Antibody variants against YcfA-like protein

The target was YcfA-like protein: MSNIPAVTGKKMISALKKAGFIVARVKGSHHFLIHSDGRRTVIPVHGKETIGKGLFAQILRDCELTVNEFIDLL

The starting antibody Fv, numbered sequentially along each chain (H: heavy, L: light, target residues unprefixed), was: VH: QVQLVQSGAEVKKPGASVKVSCKASGYNFRIFPVHWVRQAPGQGLEWMGWITALFNRTNYAQKVQGRVTMTADTSTSTAYMDLRSLRSDDTAVYYCARFDFEIHEDVWGQGTTVTVSS VL: DIVMTQTPLSLSVTPGQPASISCKSSQSVVAISGYNYLYWYLQKPGQPPQLLIYEASNRASGVPDRFSGSGSGTDFTLKISRVEAEDVGIYYCMQAVRSRSTFGQGTKVEIK

Backbone model:
Amino acid sequence: MSNIPAVTGKKMISALKKAGFIVARVKGSHHFLIHSDGRRTVIPVHGKETIGKGLFAQILRDCELTVNEFIDLL
Amino acid sequence: QVQLVQSGAEVKKPGASVKVSCKASGYNFRIFPVHWVRQAPGQGLEWMGWITALFNRTNYAQKVQGRVTMTADTSTSTAYMDLRSLRSDDTAVYYCARFDFEIHEDVWGQGTTVTVSS
Amino acid sequence: DIVMTQTPLSLSVTPGQPASISCKSSQSVVAISGYNYLYWYLQKPGQPPQLLIYEASNRASGVPDRFSGSGSGTDFTLKISRVEAEDVGIYYCMQAVRSRSTFGQGTKVEIK
Repeated sequence: MSNIPAVTGKKMISALKKAGFIVARVKGSHHFLIHSDGRRTVIPVHGKETIGKGLFAQILRDCELTVNEFIDLL
Repeated sequence: QVQLVQSGAEVKKPGASVKVSCKASGYNFRIFPVHWVRQAPGQGLEWMGWITALFNRTNYAQKVQGRVTMTADTSTSTAYMDLRSLRSDDTAVYYCARFDFEIHEDVWGQGTTVTVSS
Repeated sequence: DIVMTQTPLSLSVTPGQPASISCKSSQSVVAISGYNYLYWYLQKPGQPPQLLIYEASNRASGVPDRFSGSGSGTDFTLKISRVEAEDVGIYYCMQAVRSRSTFGQGTKVEIK
């Protein structure tokens, strides 16, 4: 497995927007992202707190991205 | 102005293949999927699949799984739909489309008539 | 895949009268986020489809206010308050949940 970057929810949203995701809804800290090809995920935003490794993996699975593909979006 | 311009009509025999092109302009081709939708004569719309050029992602309708390959060339902003082992019930108008959920606009190509006859 | 069922399949309407089209999905097309993946299209004779309604109830740009959409979950309705000659064509509902789209069978609207 490639090195997993330490990213905040805000930075993760910014990266996913470069891949065509948009923020469809915000409910509390939960930002619901969708793509016009039907992919979707939920990203919590808590200031400068980084996304935990388990949640990071789930978000990439939802977005159908490898770690290396995600790093290319940073 | 967003446009999708498709290749011209094709006449094919059963068992052959057809490759339809869809040239995009006016938007970020790399990140928006190109959807393919067909319509047999007198019939409704049937979704066939999509391709997103970024990271070469595809999803195909179950009915055409195994017979279709969708590709994209970002250097020419052109999507392709290759349908193999053609049958008479593949006779249809084939559309490409781009859906934009952020600005709520769709753009459809003009359609490509494919006729499969013996 | 989610099956989309439209009723009726054909309507013949006197100009100026209302029309109503039902679309039912075999599964919910509304995500937990509240995002509604239900769309309505009009295909005029000899033309590709064009978007009328997104998220079940919002009119796309340039769509007249005589078109309205409603519904939730699995039951959706498109209404035309006063049908005009330019409204002739085939109306489709479409869902785009989970990376795979499906269309309803279509409803042909004609002027009598």

All structures and binding effects were computed rather than measured, and they may be mistaken.

1. H:F101I, in CDR-H3, was predicted to bind about as well as the start. H:Phe101 had rested on Ser36 alone, whereas isoleucine also reached Ile22, Ile34 and His35, and H:Arg57 settled against Glu64. The extra contacts brought no advantage, so the start remained the template, the best design so far.

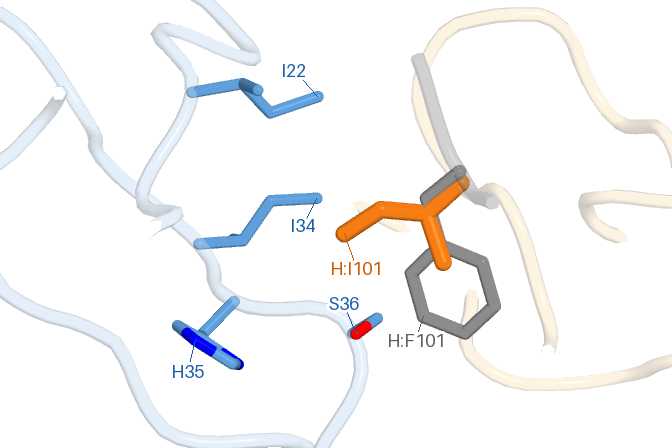
H:F101I is shown with Ile22, Ile34, His35 and Ser36, with the old side chain gray, the new one orange and target residues blue. In every panel, a dashed line is a polar contact in that particular model; the text follows the consensus of the predictions, so the two can differ.

2. L:Y37G, in CDR-L1, gave a predicted loss. The tyrosine had only grazed Ile34 and Arg40, yet the glycine variant could not be placed reliably on the target. The ring may have supported the surrounding loop.

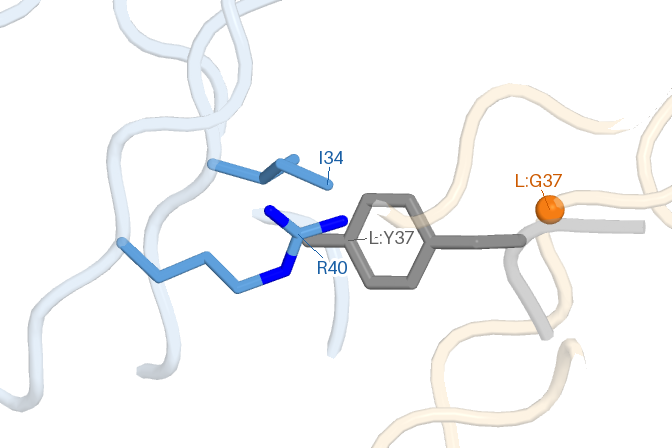
L:Y37G is shown beside Ile34 and Arg40.

3. H:R57S+H:F99M, in CDR-H2 and CDR-H3, was predicted to bind far worse. H:Arg57 had lightly touched Glu64, as H:Phe99 had Ser36, and the variant had no dependable binding geometry. Such faint contacts did not explain the loss, and neither change could be singled out.

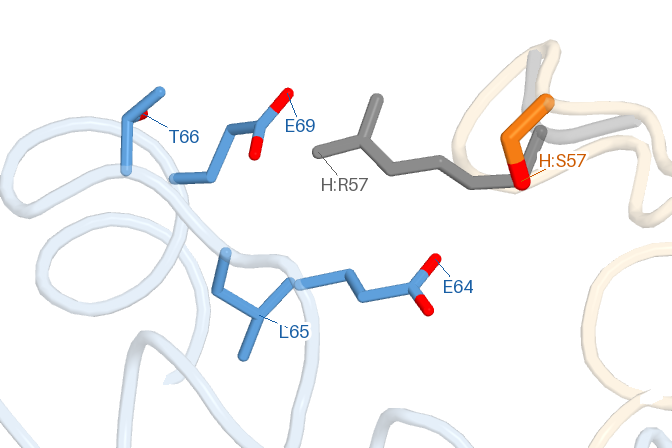
H:R57S is overlaid on the template's pose near Glu64, Leu65 and Glu69.

4. With H:P33Y+L:Y35E, in CDR-H1 and CDR-L1, the modelled interaction got much weaker. H:Pro33 had lain against Ser36 and Asp37, and L:Tyr35 against Ala24 and Ile34. No convincing complex emerged. Tyrosine may have crowded the target loop, or glutamate may have suited the nonpolar patch poorly.

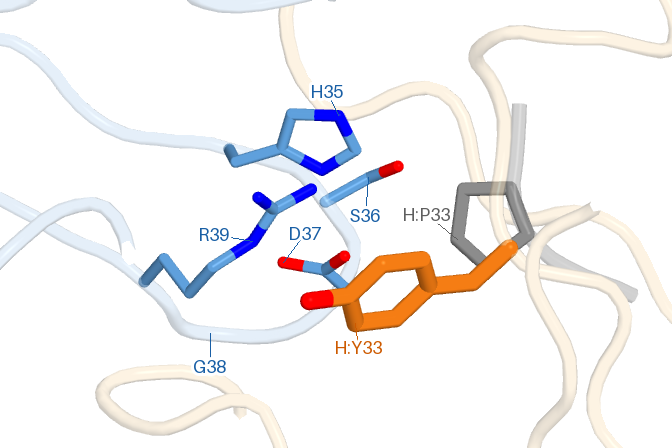
H:P33Y is overlaid on the template's pose beside His35 through Arg39.

5. H:R57H+L:S99H, in CDR-H2 and CDR-L3, was far inferior by the score. L:Ser99 had hydrogen-bonded to the Asp37 backbone, while H:Arg57 skimmed Glu64. A histidine ring might not have fitted where serine did, but the variant's placement was uncertain and the changes were not separated.

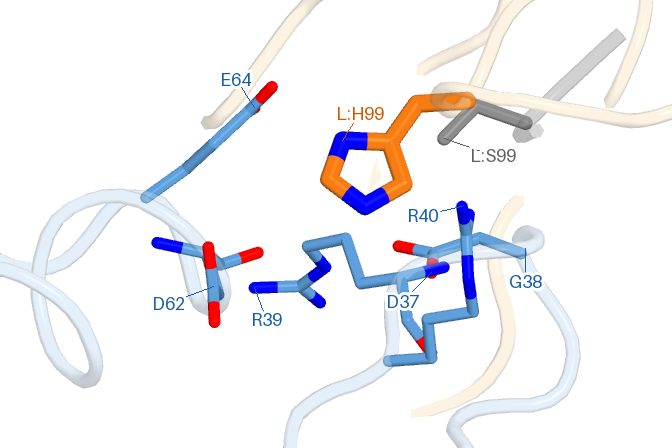
L:S99H is shown with Asp37 through Arg40, Asp62 and Glu64.

6. H:F101K was predicted to bind worse. Phenylalanine had leaned on Ser36, and the lysine variant found no reliable pose. Since isoleucine had been tolerated, this CDR-H3 site probably preferred a nonpolar side chain to a charge.

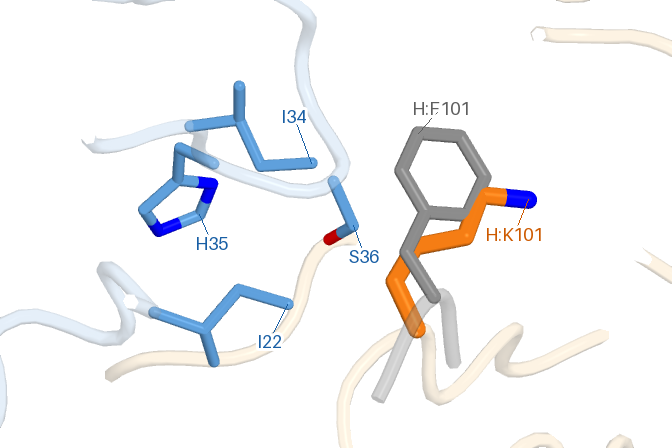
H:F101K is shown among Ile22, Ile34, His35 and Ser36.

7. H:W50Y+H:F55K, both in CDR-H2, produced a large predicted loss. H:Trp50 had pressed against Asp37, and H:Phe55 against Leu65 and Glu69. The new contacts could not be assigned confidently, but shrinking one aromatic surface and removing the other plausibly cost packing.

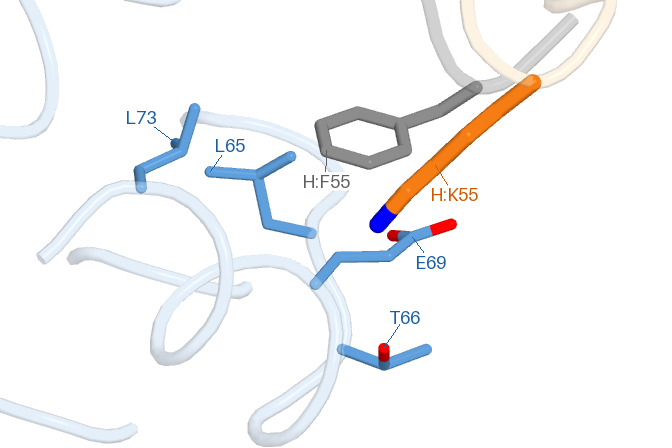
H:F55K is overlaid on the template's pose near Leu65, Glu69 and Leu73.

8. L:S33D, in CDR-L1, was predicted to bind better. Aspartate kept serine's contact with Phe32 and backbone hydrogen bond to Lys27, and added packing and a salt bridge with Arg25. Nearby, L:Ala31 met Arg40 and L:Ile32 met Phe32, while H:Arg57 closed on Glu64. L:Gly34 lost its backbone bond to Arg25, and L:Tyr35 left Ala24 and Ile34. Pairing an acid with this basic strand likely outweighed those losses, and the variant became the template.

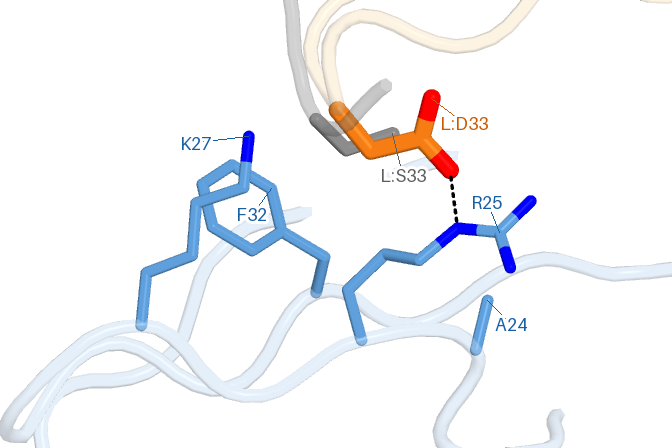
L:S33D is shown with Ala24, Arg25, Lys27 and Phe32.

9. L:S99T left the modelled interaction essentially unchanged. In this template, serine only brushed Asp37 and Gly38. Threonine, one methyl group larger, sat more firmly against Gly38, but was not kept.

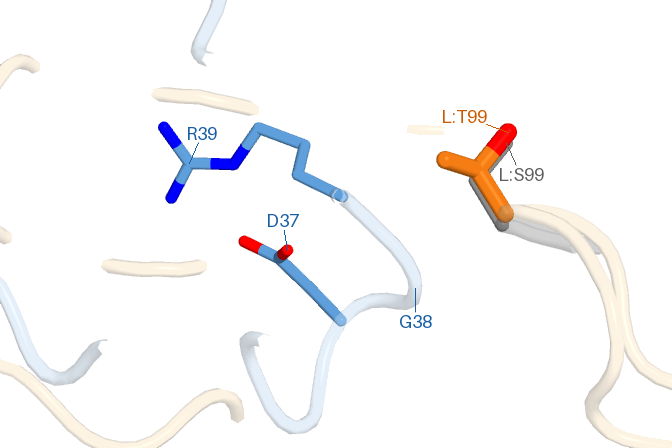
L:S99T is shown beside Asp37, Gly38 and Arg39.

10. L:S99N was level with the template by the score. Asparagine touched Asp37 and Gly38 as lightly as serine had, and H:Arg57 lost its packing against Arg39. Small polar residues seemed interchangeable here, and serine stayed.

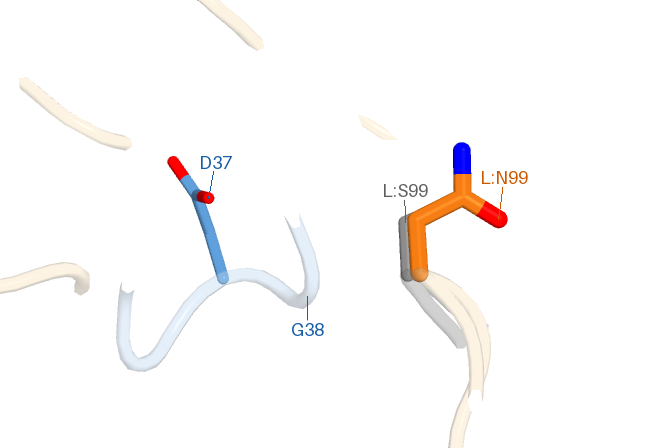
L:S99N is shown beside Asp37 and Gly38.

11. H:R57K+L:R98T, in CDR-H2 and CDR-L3, brought a predicted gain. H:Arg57 had by now formed salt bridges with Asp37 and Glu64, but lay against the similarly charged Arg39. Lysine instead bonded to the Glu64 backbone and paired with Glu69 on a helix. L:Thr98, like the arginine before it, hardly reached Gly38. Elsewhere, H:Phe32 and the H:Phe99 backbone engaged Ser36, L:Ser99 met Gly38, and L:Tyr37 lost a hydrogen bond to Arg40. Less repulsion near the target's arginines may have helped, though neither change was tested alone. Both entered the template.

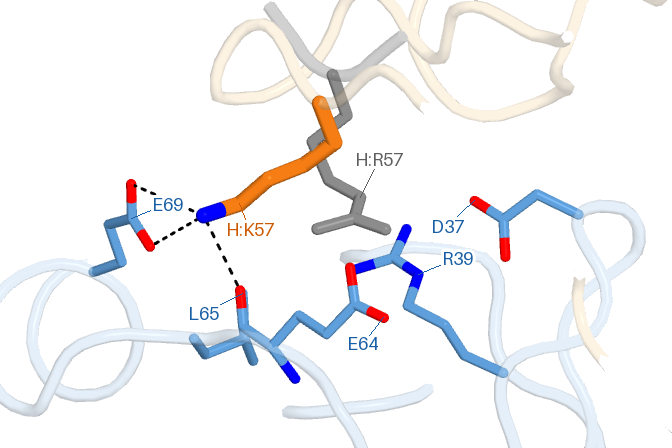
H:R57K is shown with Asp37, Arg39, Glu64 and Glu69.

12. With L:V97D, in CDR-L3, the modelled interaction got weaker. The backbone hydrogen bond to Arg40 survived, but Arg25 lost its salt bridge to L:Asp33 and its hydrogen bond to L:Tyr37. The new acid may have acted indirectly, by unsettling CDR-L1.

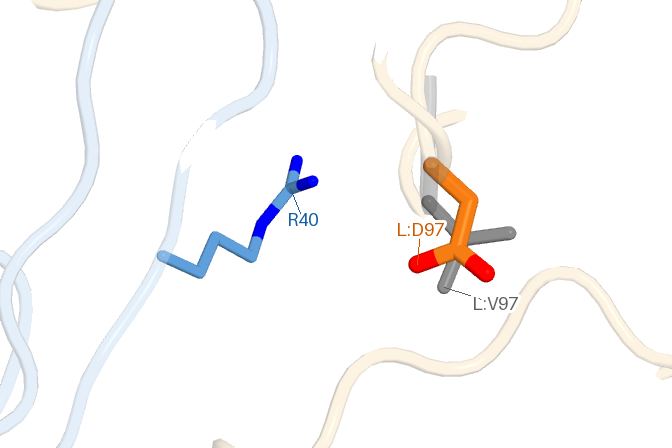
L:V97D is shown next to Arg40.

13. H:K57M was inferior by the score. Methionine lay against Arg39 and Glu64 but could supply neither lysine's hydrogen bond to the Glu64 backbone nor its salt bridge with Glu69. As the two are similar in size, the charged tip probably mattered.

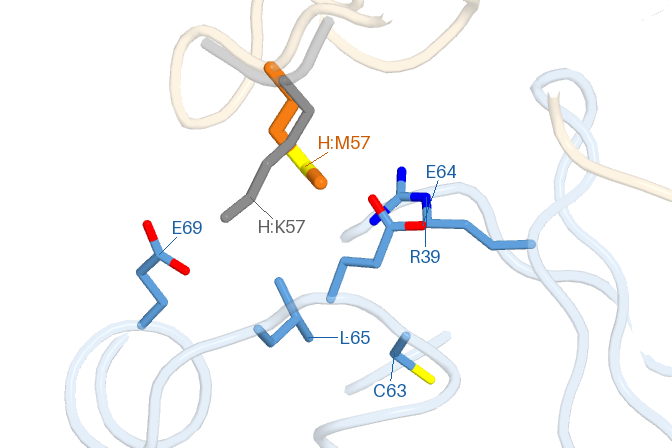
H:K57M is shown with Arg39, Glu64 and Glu69.

14. H:F101L+L:Y35F made no appreciable difference to predicted binding and was not kept. Leucine retained the Ser36 contact and added Ile34, while L:Phe35 rested on Arg25 as tyrosine had. H:Pro33 lost contact with the target's His35, and L:Tyr37 lost its bond to Arg25. The L:Tyr35 hydroxyl appeared dispensable, at least in this pairing.

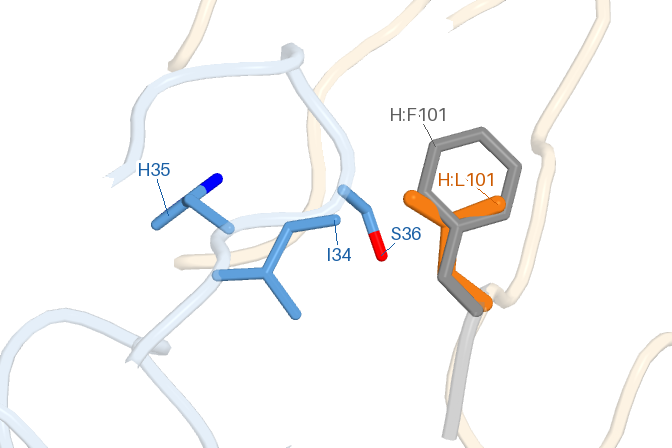
H:F101L is shown with Ile34, His35 and Ser36.

15. H:T52V, in CDR-H2, led to a predicted loss. Threonine had hydrogen-bonded to Asp37, whereas valine made only glancing contact with His35, Asp37 and Arg39, and H:Phe32 came away from Ser36. Valine has nearly the same shape, which pointed to the missing hydroxyl as the cause.

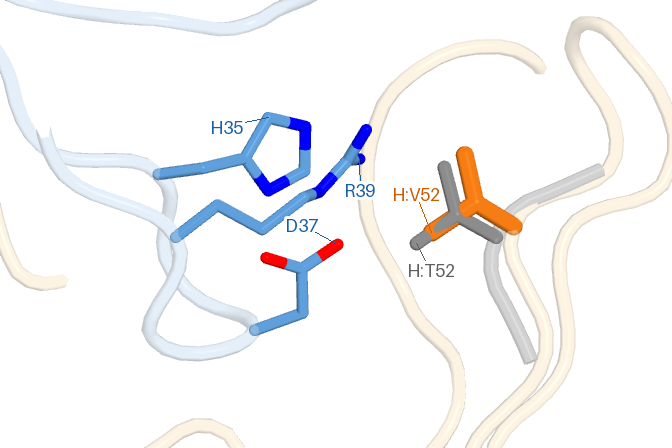
H:T52V is shown with His35, Asp37 and Arg39.

16. H:P33A, in CDR-H1, was predicted to bind far better. Proline had covered His35, Ser36 and Asp37. Alanine kept the latter two contacts and added a backbone hydrogen bond to Ser36, while H:Phe99 lost its own bond to that residue and H:Thr52 met His35. Proline lacks an amide hydrogen, so providing one without adding bulk likely explained the gain. This became the template.

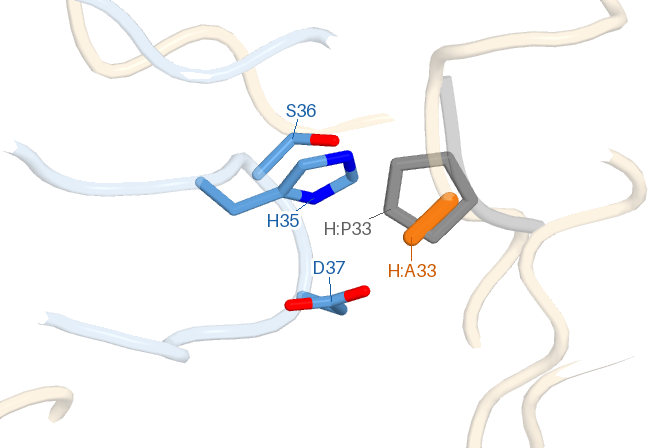
H:P33A is shown beside His35, Ser36 and Asp37.

17. H:F55R weakened the modelled interaction. Phenylalanine had spanned Leu65, Glu69 and Leu73. Arginine stayed against Glu69 and bonded to its backbone but left both leucines, while H:Lys57 traded its Glu69 salt bridge for packing against Glu64. One hydrogen bond apparently could not replace the nonpolar contacts and the ion pair.

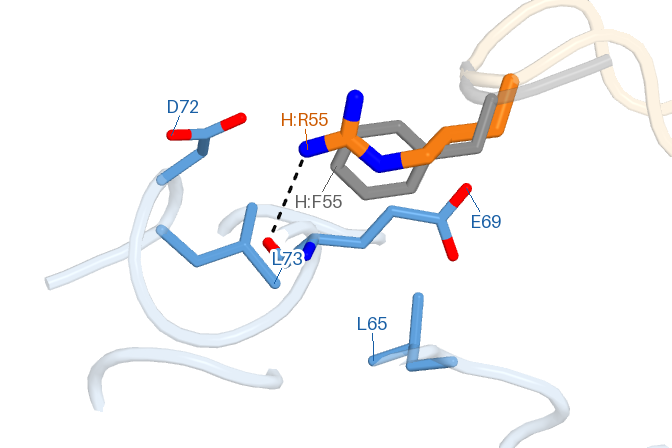
H:F55R is shown with Leu65, Glu69, Asp72 and Leu73.

18. L:V97G was predicted to bind about as well as the template and was not adopted. The backbone bond to Arg40 persisted without a side chain, and H:Lys57 gained contact with Arg39. The loss in step 12 therefore probably came from adding aspartate rather than removing valine.

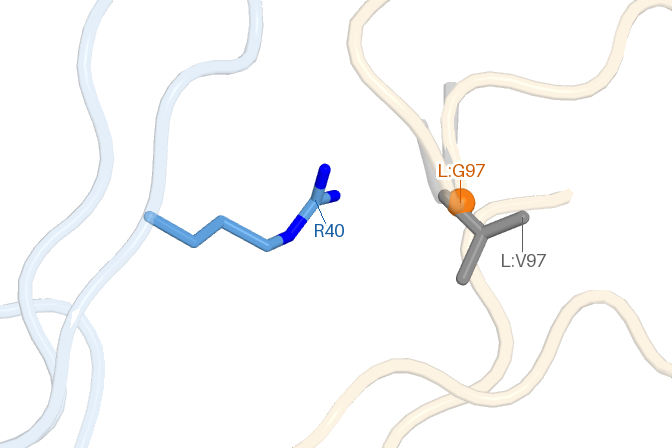
L:V97G is shown next to Arg40.

The best design overall came from step 16, carried H:P33A+H:R57K+L:S33D+L:R98T, and was predicted to bind far better than the start, with a confidently modelled interface: VH: QVQLVQSGAEVKKPGASVKVSCKASGYNFRIFAVHWVRQAPGQGLEWMGWITALFNKTNYAQKVQGRVTMTADTSTSTAYMDLRSLRSDDTAVYYCARFDFEIHEDVWGQGTTVTVSS VL: DIVMTQTPLSLSVTPGQPASISCKSSQSVVAIDGYNYLYWYLQKPGQPPQLLIYEASNRASGVPDRFSGSGSGTDFTLKISRVEAEDVGIYYCMQAVTSRSTFGQGTKVEIK

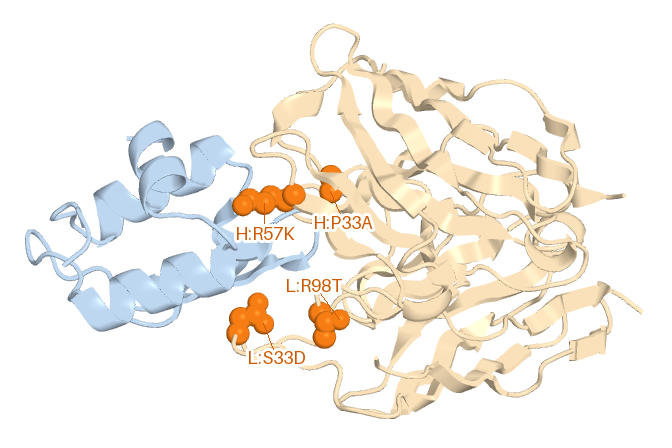
The final complex is shown with the target pale blue, the binder pale orange and side chains that differ from the start as orange spheres.

At the target's Ser36–Asp37 loop, the predictions favored a small residue with a free backbone amide, H:Ala33, and the hydroxyl of H:Thr52, with H:His35 and H:Trp50 also bonding to the loop. Around Glu69, they favored nonpolar H:Phe55 against the leucines and the positive tip of H:Lys57. At Arg25, they favored acidic L:Asp33, alongside L:Glu55 and the rings of L:Tyr35 and L:Tyr37.

Other nonpolar residues could replace H:Phe101, small polar ones could replace L:Ser99, and glycine could replace L:Val97. The predictions argued against a positive charge in place of H:Phe55 or H:Phe101, an acid in place of L:Val97, and removing the H:Thr52 hydroxyl, H:Lys57 charge or L:Tyr37 ring. Bulky rings in place of H:Ala33 or L:Ser99 also looked unfavorable, though only paired changes tested them.